# Fitting a helical minibinder to an IS110 family transposase

The surface we are looking at is built mostly from beta strands. It has a largely hydrophobic middle, with loops and a strand's backbone along one side, and acidic side chains and a short helical stretch along the other. It belongs to an IS110 family transposase from Pseudomonadota, and an 89-residue minibinder covers it with its first, third and fourth helices.

Here is the target sequence, which may be a single domain: MFYLGIDVCKKTLDCMLLDTSTGKAKSKSIPNTSAGFVQLLEWLAKQKAPDAHVVLEPTGVYHEPAALALSDAGLTLSLVNPAQARQFAHGLG

And here is the starting binder: SLPERRERVVSNVVAAIAQMDADEAAAEMKEVLESGAVQTLPALNVARAAFTEIARKRGADKTPEFYEVMRVFDEVQIRLRREKEAAEQ

Co-folded model of the target and the binder:
């Protein structure tokens, strides 16, 4: 099982990929651009993790292009919010 | 190196909790988080997802112990985000 943890910044995606079957982890910094999303998908394919479970925090609007690109590529995404933010959103729904 | 050390912390804790029962895994994950050993947001996100899936497979993802660990994940996430924003000033 592969997990891809992402910290989305304005200009970069800081990534860590964990292979739970081997215990190996690798890190990479990727541009937060359309070309960067292609680089990320190619890197995942090279690591034999094209179906990695992606985990990121929704932080304003900077995460939306990356999240869309990864979702369009068929990856499973988990968006994590602190309990305080989830409590606010839960109260609305 | 520091990046390799940070990667090893996450891979080590995930491997350890995978071999523990649900109560032991929650205690270990909480201890690692409270020690400050998980130092980056990508690492925290990996650890959270892995711990959640391990707990889910054991039917332990809705226990008081699980929710306590999730609360600690949230506290670490807020702290790391604040530290990153401060460093960017």
């Amino acid at each position: 099982m592969f997990y891809l943890g992402i910290d989305v910044c304005k200009k970069t995606l800081d990534c860590m990929l964990l292979d739970t079957s081997t215990g190996k982890a690798k890190s990479k910094s990727i541009p937060n651009t359309s070309a960067g999303f292609v680089q990320l998908l190619e890197w995942l394919a090279k690591q034999k993790a094209p179906d990695a479970h992606v985990v990121l925090e929704p932080t304003g609007v900077y995460h939306e292009p990356a999240a869309l690109a990864l979702s369009d590529a068929g990856l499973t995404l988990s968006l994590v919010n602190p309990a305080q933010a989830r409590q606010f959103a839960h109260g609305l729904g | 190196s520091l990046p390799e050390r940070r990667e090893r912390v996450v891979s080590n804790v995930v491997a350890a909790i995978a071999q523990m029962d649900a109560d032991e895994a929650a205690a270990e994950m909480k201890e690692v988080l409270e020690s400050g050993a998980v130092q980056t947001l990508p690492a925290l996100n990996v650890a959270r997802a892995a711990f959640t899936e391990i707990a889910r497979k054991r039917g332990a993802d809705k226990t008081p112990e699980f929710y306590e660990v999730m609360r600690v994940f949230d506290e670490v996430q807020i702290r790391l985000r604040r530290e990153k924003e401060a460093a960017e000033q």

Every structure and every effect on binding you will meet is computed, and none is measured. Each mutant is made from the best design so far and compared with it.

## 1. Glu53Phe/Phe73Leu

Introducing Glu53Phe/Phe73Leu into the binder lowers its predicted affinity for the target. Glu53, on helix 3, only grazes the target's Tyr3, while phenylalanine lies against Met1, Tyr3 and His53. Position 73, on helix 4, has no lasting contact either way. Meanwhile, the binder's Glu7 loses touch with the target's Lys26 and its hydrogen bond to the Ser27 backbone. Perhaps the binder settles differently, but we cannot tell which replacement is responsible.

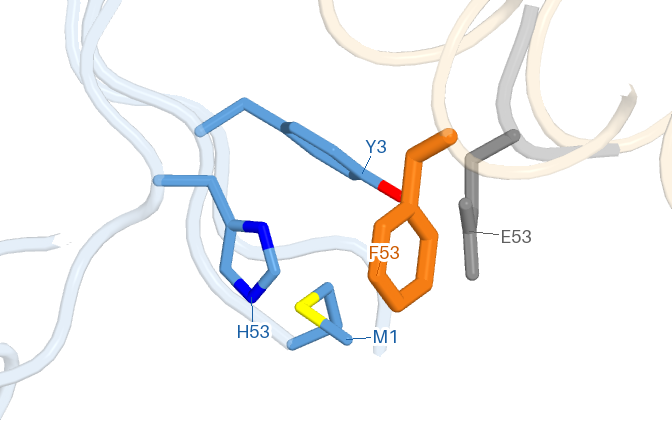
Glu53Phe beside the target's Met1, Tyr3 and His53, with the old side chain gray, the new one orange and target residues blue. Here and below, any dashes link polar atoms that lie close in one sampled model; only those that persist from model to model count as bonds in the text.

## 2. Glu7Phe/Asp74Met

The Glu7Phe/Asp74Met mutant may well bind far less tightly than the best design so far, according to the prediction. Glu7, on helix 1, rests on the target's Met16, Ala25 and Lys26 and hydrogen-bonds to Ser27. Asp74, on helix 4, touches the target's Pro82 and Ala83 and forms a salt bridge with Arg86. Both acids become hydrophobic at once, and the mutant has no reliable modelled position, so we have no new contacts to inspect.

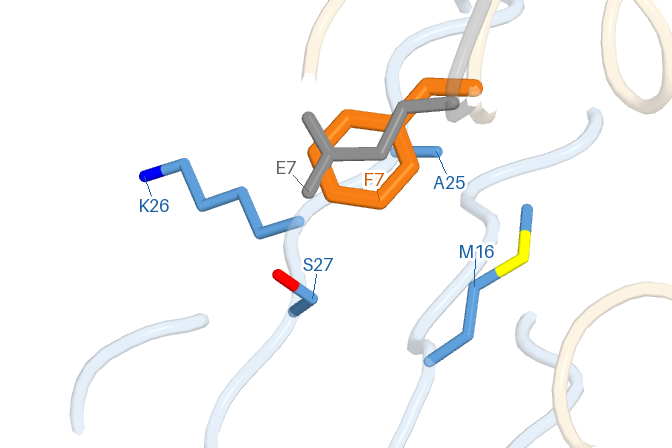
Glu7Phe with the target's Met16, Ala25, Lys26 and Ser27.

## 3. Asn45Ser/Ile78His

With Asn45Ser/Ile78His in place, the binder is predicted to underperform the best design so far. Asn45, on helix 3, touches the target's Val55 and hydrogen-bonds to the backbone of Ile6. The shorter serine keeps only the Val55 contact. On helix 4, Ile78 brushes the target's Gln84, and histidine finds no regular partner. Reduced reach at position 45 is a plausible cost, though the histidine could also contribute.

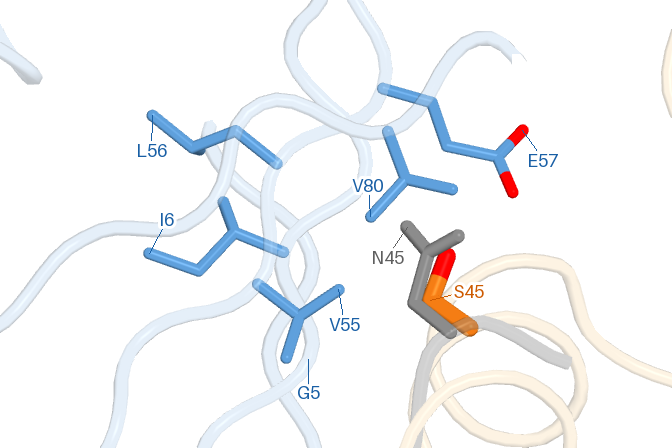
Asn45Ser among the target's Ile6, Val55, Glu57 and Val80.

## 4. Leu41Arg/Ala49Val

Once Leu41Arg/Ala49Val is in the sequence, affinity is expected to be lower. Both positions lie on helix 3. Leu41 leans on the target's Asp7, and arginine adds salt bridges to Asp7 and Glu57. But the binder's Arg81 already pairs with those acids, and it now loses Asp7, so the two arginines may be competing. Valine at 49 touches the target's Tyr3 and Val55, just as alanine does, and its effect cannot be separated out.

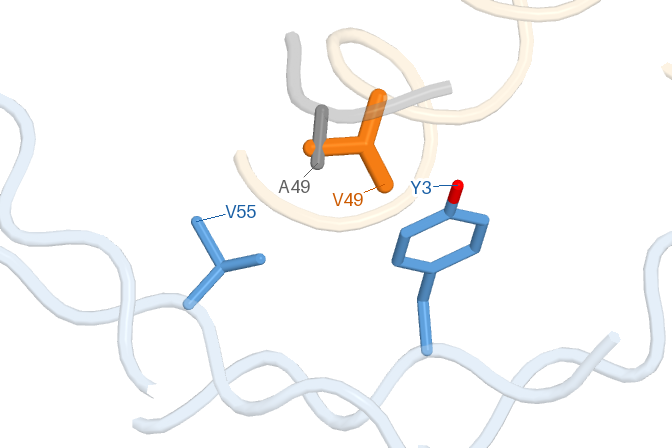
Ala49Val next to the target's Tyr3 and Val55.

## 5. Ala43Val/Arg81Lys

Incorporating Ala43Val/Arg81Lys sharply reduces predicted affinity. Ala43, on helix 3, sits against the target's Met16, and Arg81, on helix 4, bridges the target's Asp7 and Glu57. The mutant cannot be placed with confidence. Valine may crowd Met16, or lysine may fail to span the acids as arginine's broad guanidinium group does. Either would fit, and both replacements look conservative on paper.

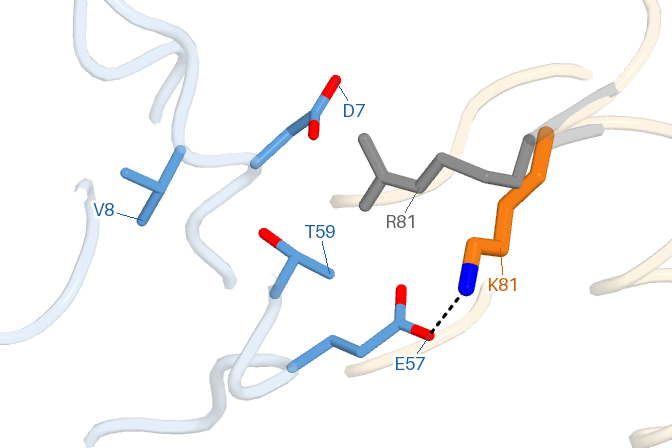
Arg81Lys near the target's Asp7, Val8, Glu57 and Thr59.

## 6. Val46Tyr

Introduced into this binder, Val46Tyr is a major setback for predicted binding. Val46, on helix 3, nestles against the target's Met16 and Leu18, in the hydrophobic middle of the site. With tyrosine, no trustworthy arrangement of the complex emerges. The likely reason is size: a space that suits valine may have no room for a ring and its hydroxyl.

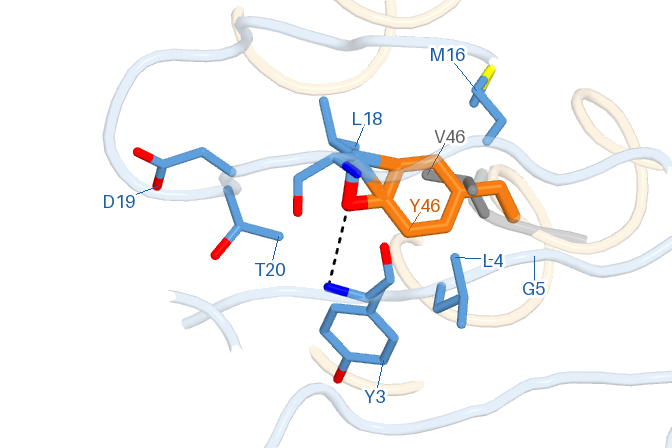
Val46Tyr surrounded by the target's Tyr3, Leu4, Met16 and Leu18.

## 7. Glu7Met

Introducing Glu7Met lowers the binder's computed affinity dramatically. Methionine could in principle lie along the target's Met16, Ala25 and Lys26, but it cannot reproduce glutamate's hydrogen bonds to the side chain and backbone of Ser27. The modelled placement is too uncertain to show what it really touches. Position 7 is evidently sensitive in this design, although that does not establish the hydrogen bonds as the cause.

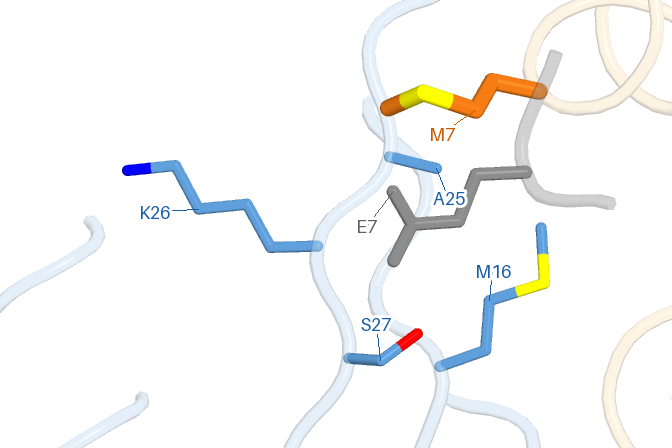
Glu7Met facing the target's Met16, Ala25, Lys26 and Ser27.

## 8. Ala18Lys

Taken alone, the Ala18Lys mutant is predicted to bind far more tightly than the best design so far. Ala18, on helix 1, makes no consistent contact. Lysine reaches a target loop and hydrogen-bonds to the backbone of Thr20 and Ser21. Exposed backbone carbonyls are natural partners for its amino group, which probably explains the gain.

The rest of the interface adjusts. The binder's Val10 picks up the target's Leu18, Ser11 bonds to the Ala25 backbone, and Glu7 shifts its packing from Met16 to Ser27. The binder's Asn45 loses its bond to Ile6, and Ala50 leaves Tyr3. We carry Lys18 forward.

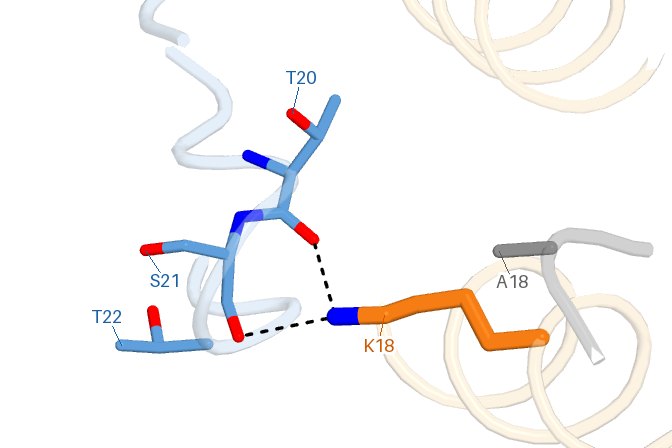
Ala18Lys alongside the target's Thr20, Ser21 and Thr22.

## 9. Glu7Val/Glu53Ile

With Glu7Val/Glu53Ile in place, the modelled binder appears to fall far short of the best design so far. Glu7 still hydrogen-bonds to the target's Ser27, and Glu53 now bonds to the target's Tyr3 and Thr20. Valine and isoleucine can make none of these bonds, and their branched side chains also favor a helix less. With no dependable structure for the complex, we cannot choose between those explanations or divide the blame.

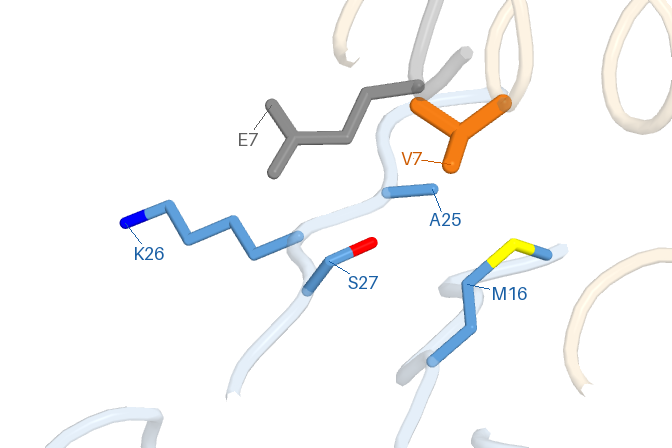
Glu7Val by the target's Met16, Ala25, Lys26 and Ser27.

## 10. Ala15Arg/Asn45Phe

Once Ala15Arg/Asn45Phe is in the sequence, predicted affinity is higher. On helix 1, Ala15 has no stable partner, while arginine hydrogen-bonds to the backbone of the target's Thr22 and lies against Gly23. On helix 3, Asn45 by now touches only the target's Val55. Phenylalanine spreads across Gly5, Ile6, Val55, Leu56, Glu57 and Val80, apparently filling a hollow that asparagine and serine leave open. The binder's Lys84 also gains a salt bridge to the target's Asp14. The credit belongs to the pair, and we keep both replacements.

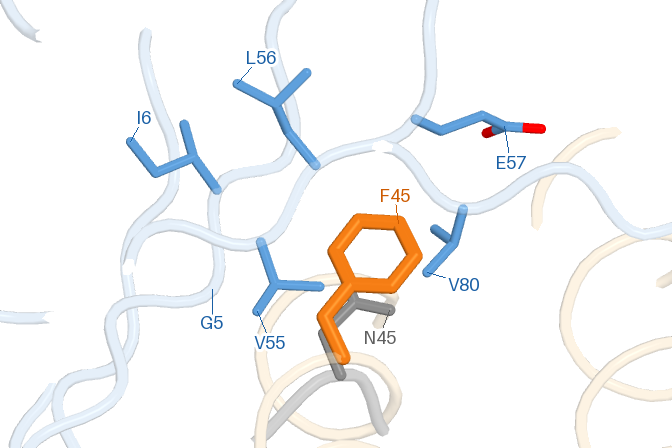
Asn45Phe amid the target's Gly5, Ile6, Val55, Leu56, Glu57 and Val80.

## 11. Pro42Lys

Incorporating Pro42Lys is not expected to alter affinity appreciably. Pro42, early in helix 3, touches the target's Asp7, Asp14, Cys15 and Met16. Lysine keeps all but Asp7 and forms no salt bridge, despite the nearby acids, while the binder's Lys84 loses its pairing with Asp14. Putting a positive charge near a negative one does not guarantee a gain, and proline stays.

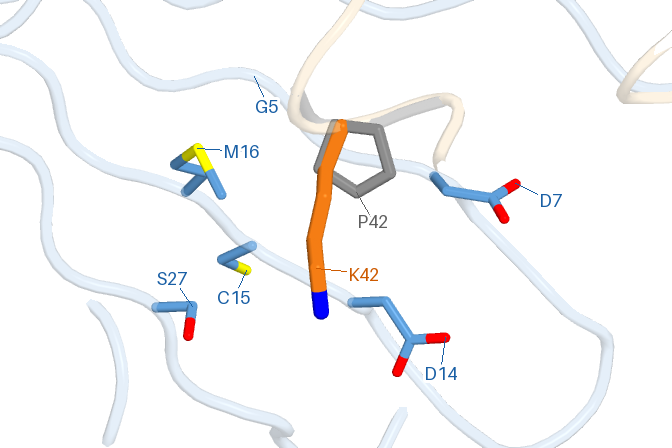
Pro42Lys close to the target's Asp7, Asp14, Cys15 and Met16.

## 12. Arg48Leu

Introduced into this binder, Arg48Leu is a roughly neutral change for predicted binding. Arg48, on helix 3, now only skims the target's Val80, and leucine settles against it properly. The chemistry matches, but this small patch seems to add little, so we keep arginine.

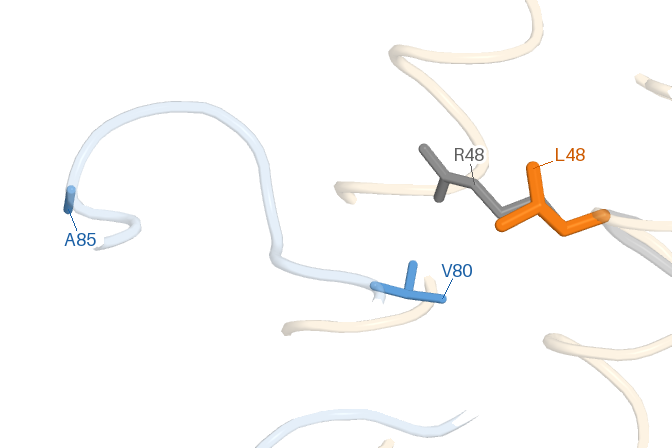
Arg48Leu beside the target's Val80 and Ala85.

## 13. Glu53Gln

Introducing Glu53Gln keeps the binder's computed affinity about where it is. Glutamate hydrogen-bonds to the target's Tyr3 and Thr20. Glutamine retains the bond to Thr20 and rests on Met1 and Tyr3. Neither the negative charge nor the bond to Tyr3 seems necessary when a polar side chain of similar length takes over. Glu53 remains.

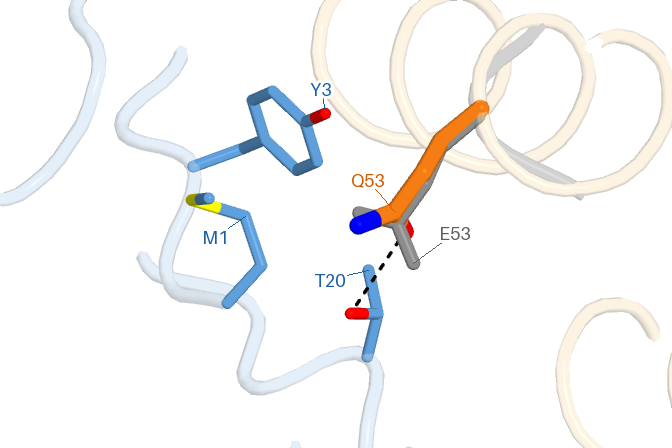
Glu53Gln with the target's Met1, Tyr3 and Thr20.

## 14. Val46Ala

Taken alone, the Val46Ala mutant may well bind less tightly than the best design so far, as modelled. Valine at this stage touches the target's Tyr3, Leu4, Met16 and Leu18, and alanine reaches only Met16 and Leu18. The binder's Glu53 also loses its bond to Tyr3, though Glu7 regains Met16. Set this beside the tyrosine mutant and we can infer a close fit: alanine underfills the space, and tyrosine overfills it.

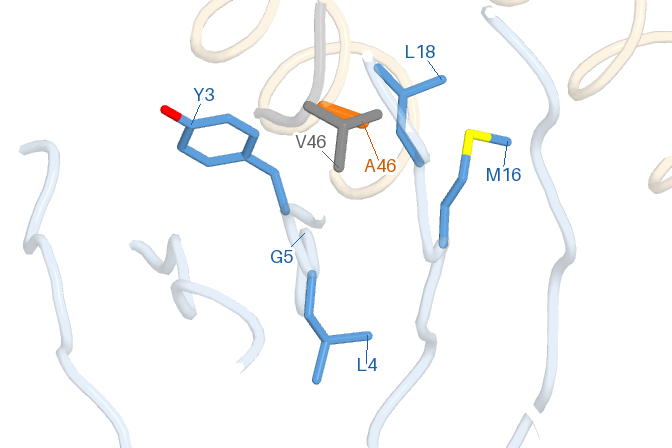
Val46Ala among the target's Tyr3, Leu4, Met16 and Leu18.

## 15. Arg15Lys/Tyr67Lys

With Arg15Lys/Tyr67Lys in place, the binder appears in the prediction to roughly match the best design so far. Lysine at 15 still lies against the target's Gly23 but lacks arginine's hydrogen bond to the Thr22 backbone. Position 67, on helix 4, stays clear of the target with either residue. The bond to Thr22 therefore looks dispensable, unless the other replacement compensates indirectly. Neither is carried forward.

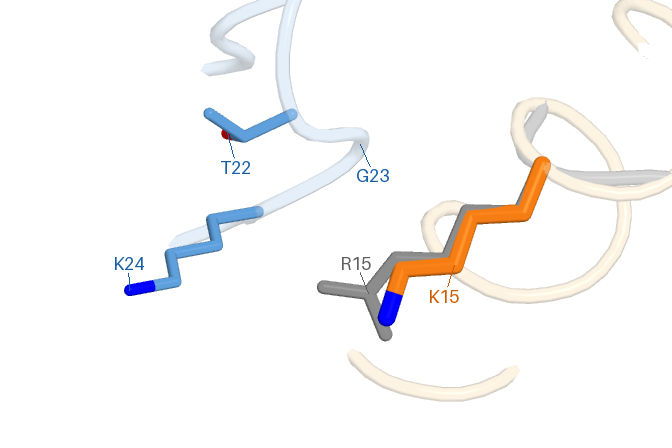
Arg15Lys along the target's Thr22, Gly23 and Lys24.

## 16. Lys84Val

Once Lys84Val is in the sequence, predicted affinity is essentially unchanged. Lys84, on helix 4, forms salt bridges with the target's Asp7 and Asp14, whereas valine makes only glancing contact with Asp7 and Cys9. Those bridges may be worth little because water competes for charges at the rim of an interface. We stay with lysine.

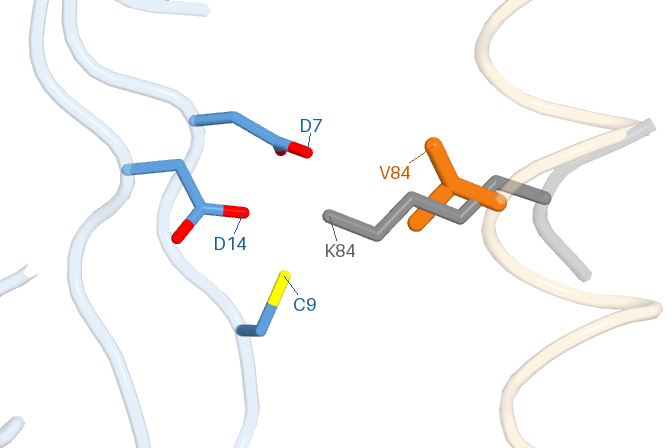
Lys84Val near the target's Asp7, Cys9 and Asp14.

## 17. Glu7Leu

Incorporating Glu7Leu makes little difference to computed affinity. Leucine gives up glutamate's hydrogen bonds to the target's Ser27 and lies against Met16, Ala25 and Lys26. So those bonds are not essential here, despite the earlier mutants carrying phenylalanine, methionine or valine. Leucine may fit better, or the replacements adopted since then may make the binder more forgiving; the contacts do not settle it. Glutamate is retained.

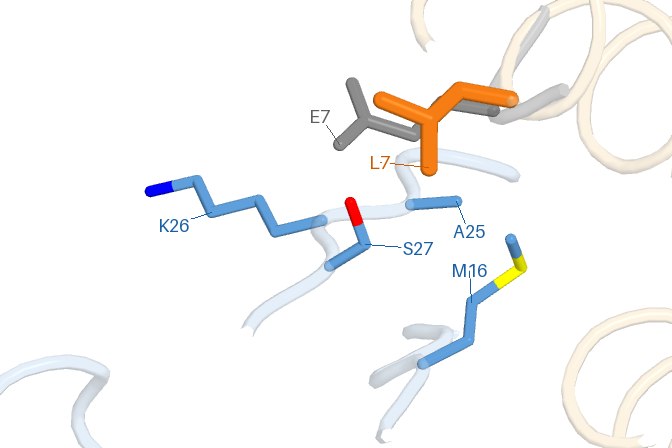
Glu7Leu against the target's Met16, Ala25, Lys26 and Ser27.

## What this target asks of a binder

The best design overall is mutant 10, which carries Ala15Arg/Ala18Lys/Asn45Phe and is predicted to bind far better than the starting binder.

Here is its sequence: SLPERRERVVSNVVRAIKQMDADEAAAEMKEVLESGAVQTLPALFVARAAFTEIARKRGADKTPEFYEVMRVFDEVQIRLRREKEAAEQ

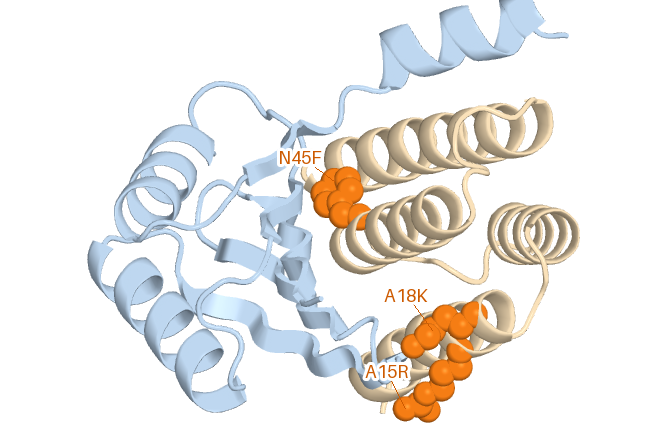
The final complex, with the target pale blue, the binder pale orange and the side chains that differ from the start as orange spheres.

On helix 1, the predictions favor long, positively charged side chains that reach the target's loop from Thr20 to Gly23. Lys18 is the clearest case, and position 15 appears to accept arginine or lysine. At position 7, glutamate is the dependable choice, with leucine tolerated in the improved binder.

On helix 3, they favor hydrophobic side chains of the right size: valine at 46, against the target's Met16 and Leu18, and phenylalanine at 45, over Val55 and its neighbors, though that ring's gain is seen only together with Arg15. Position 53 does well with glutamate or glutamine. On helix 4, they favor keeping Arg81 opposite the target's Asp7 and Glu57, while positions 42, 48 and 84 leave some freedom.

The predictions argue against tyrosine or alanine at 46 and methionine at 7. More tentatively, since the evidence comes from double mutants, avoid enlarging Ala43, removing Asp74, making position 53 hydrophobic, or adding an arginine at 41 to compete for acids that already have a partner.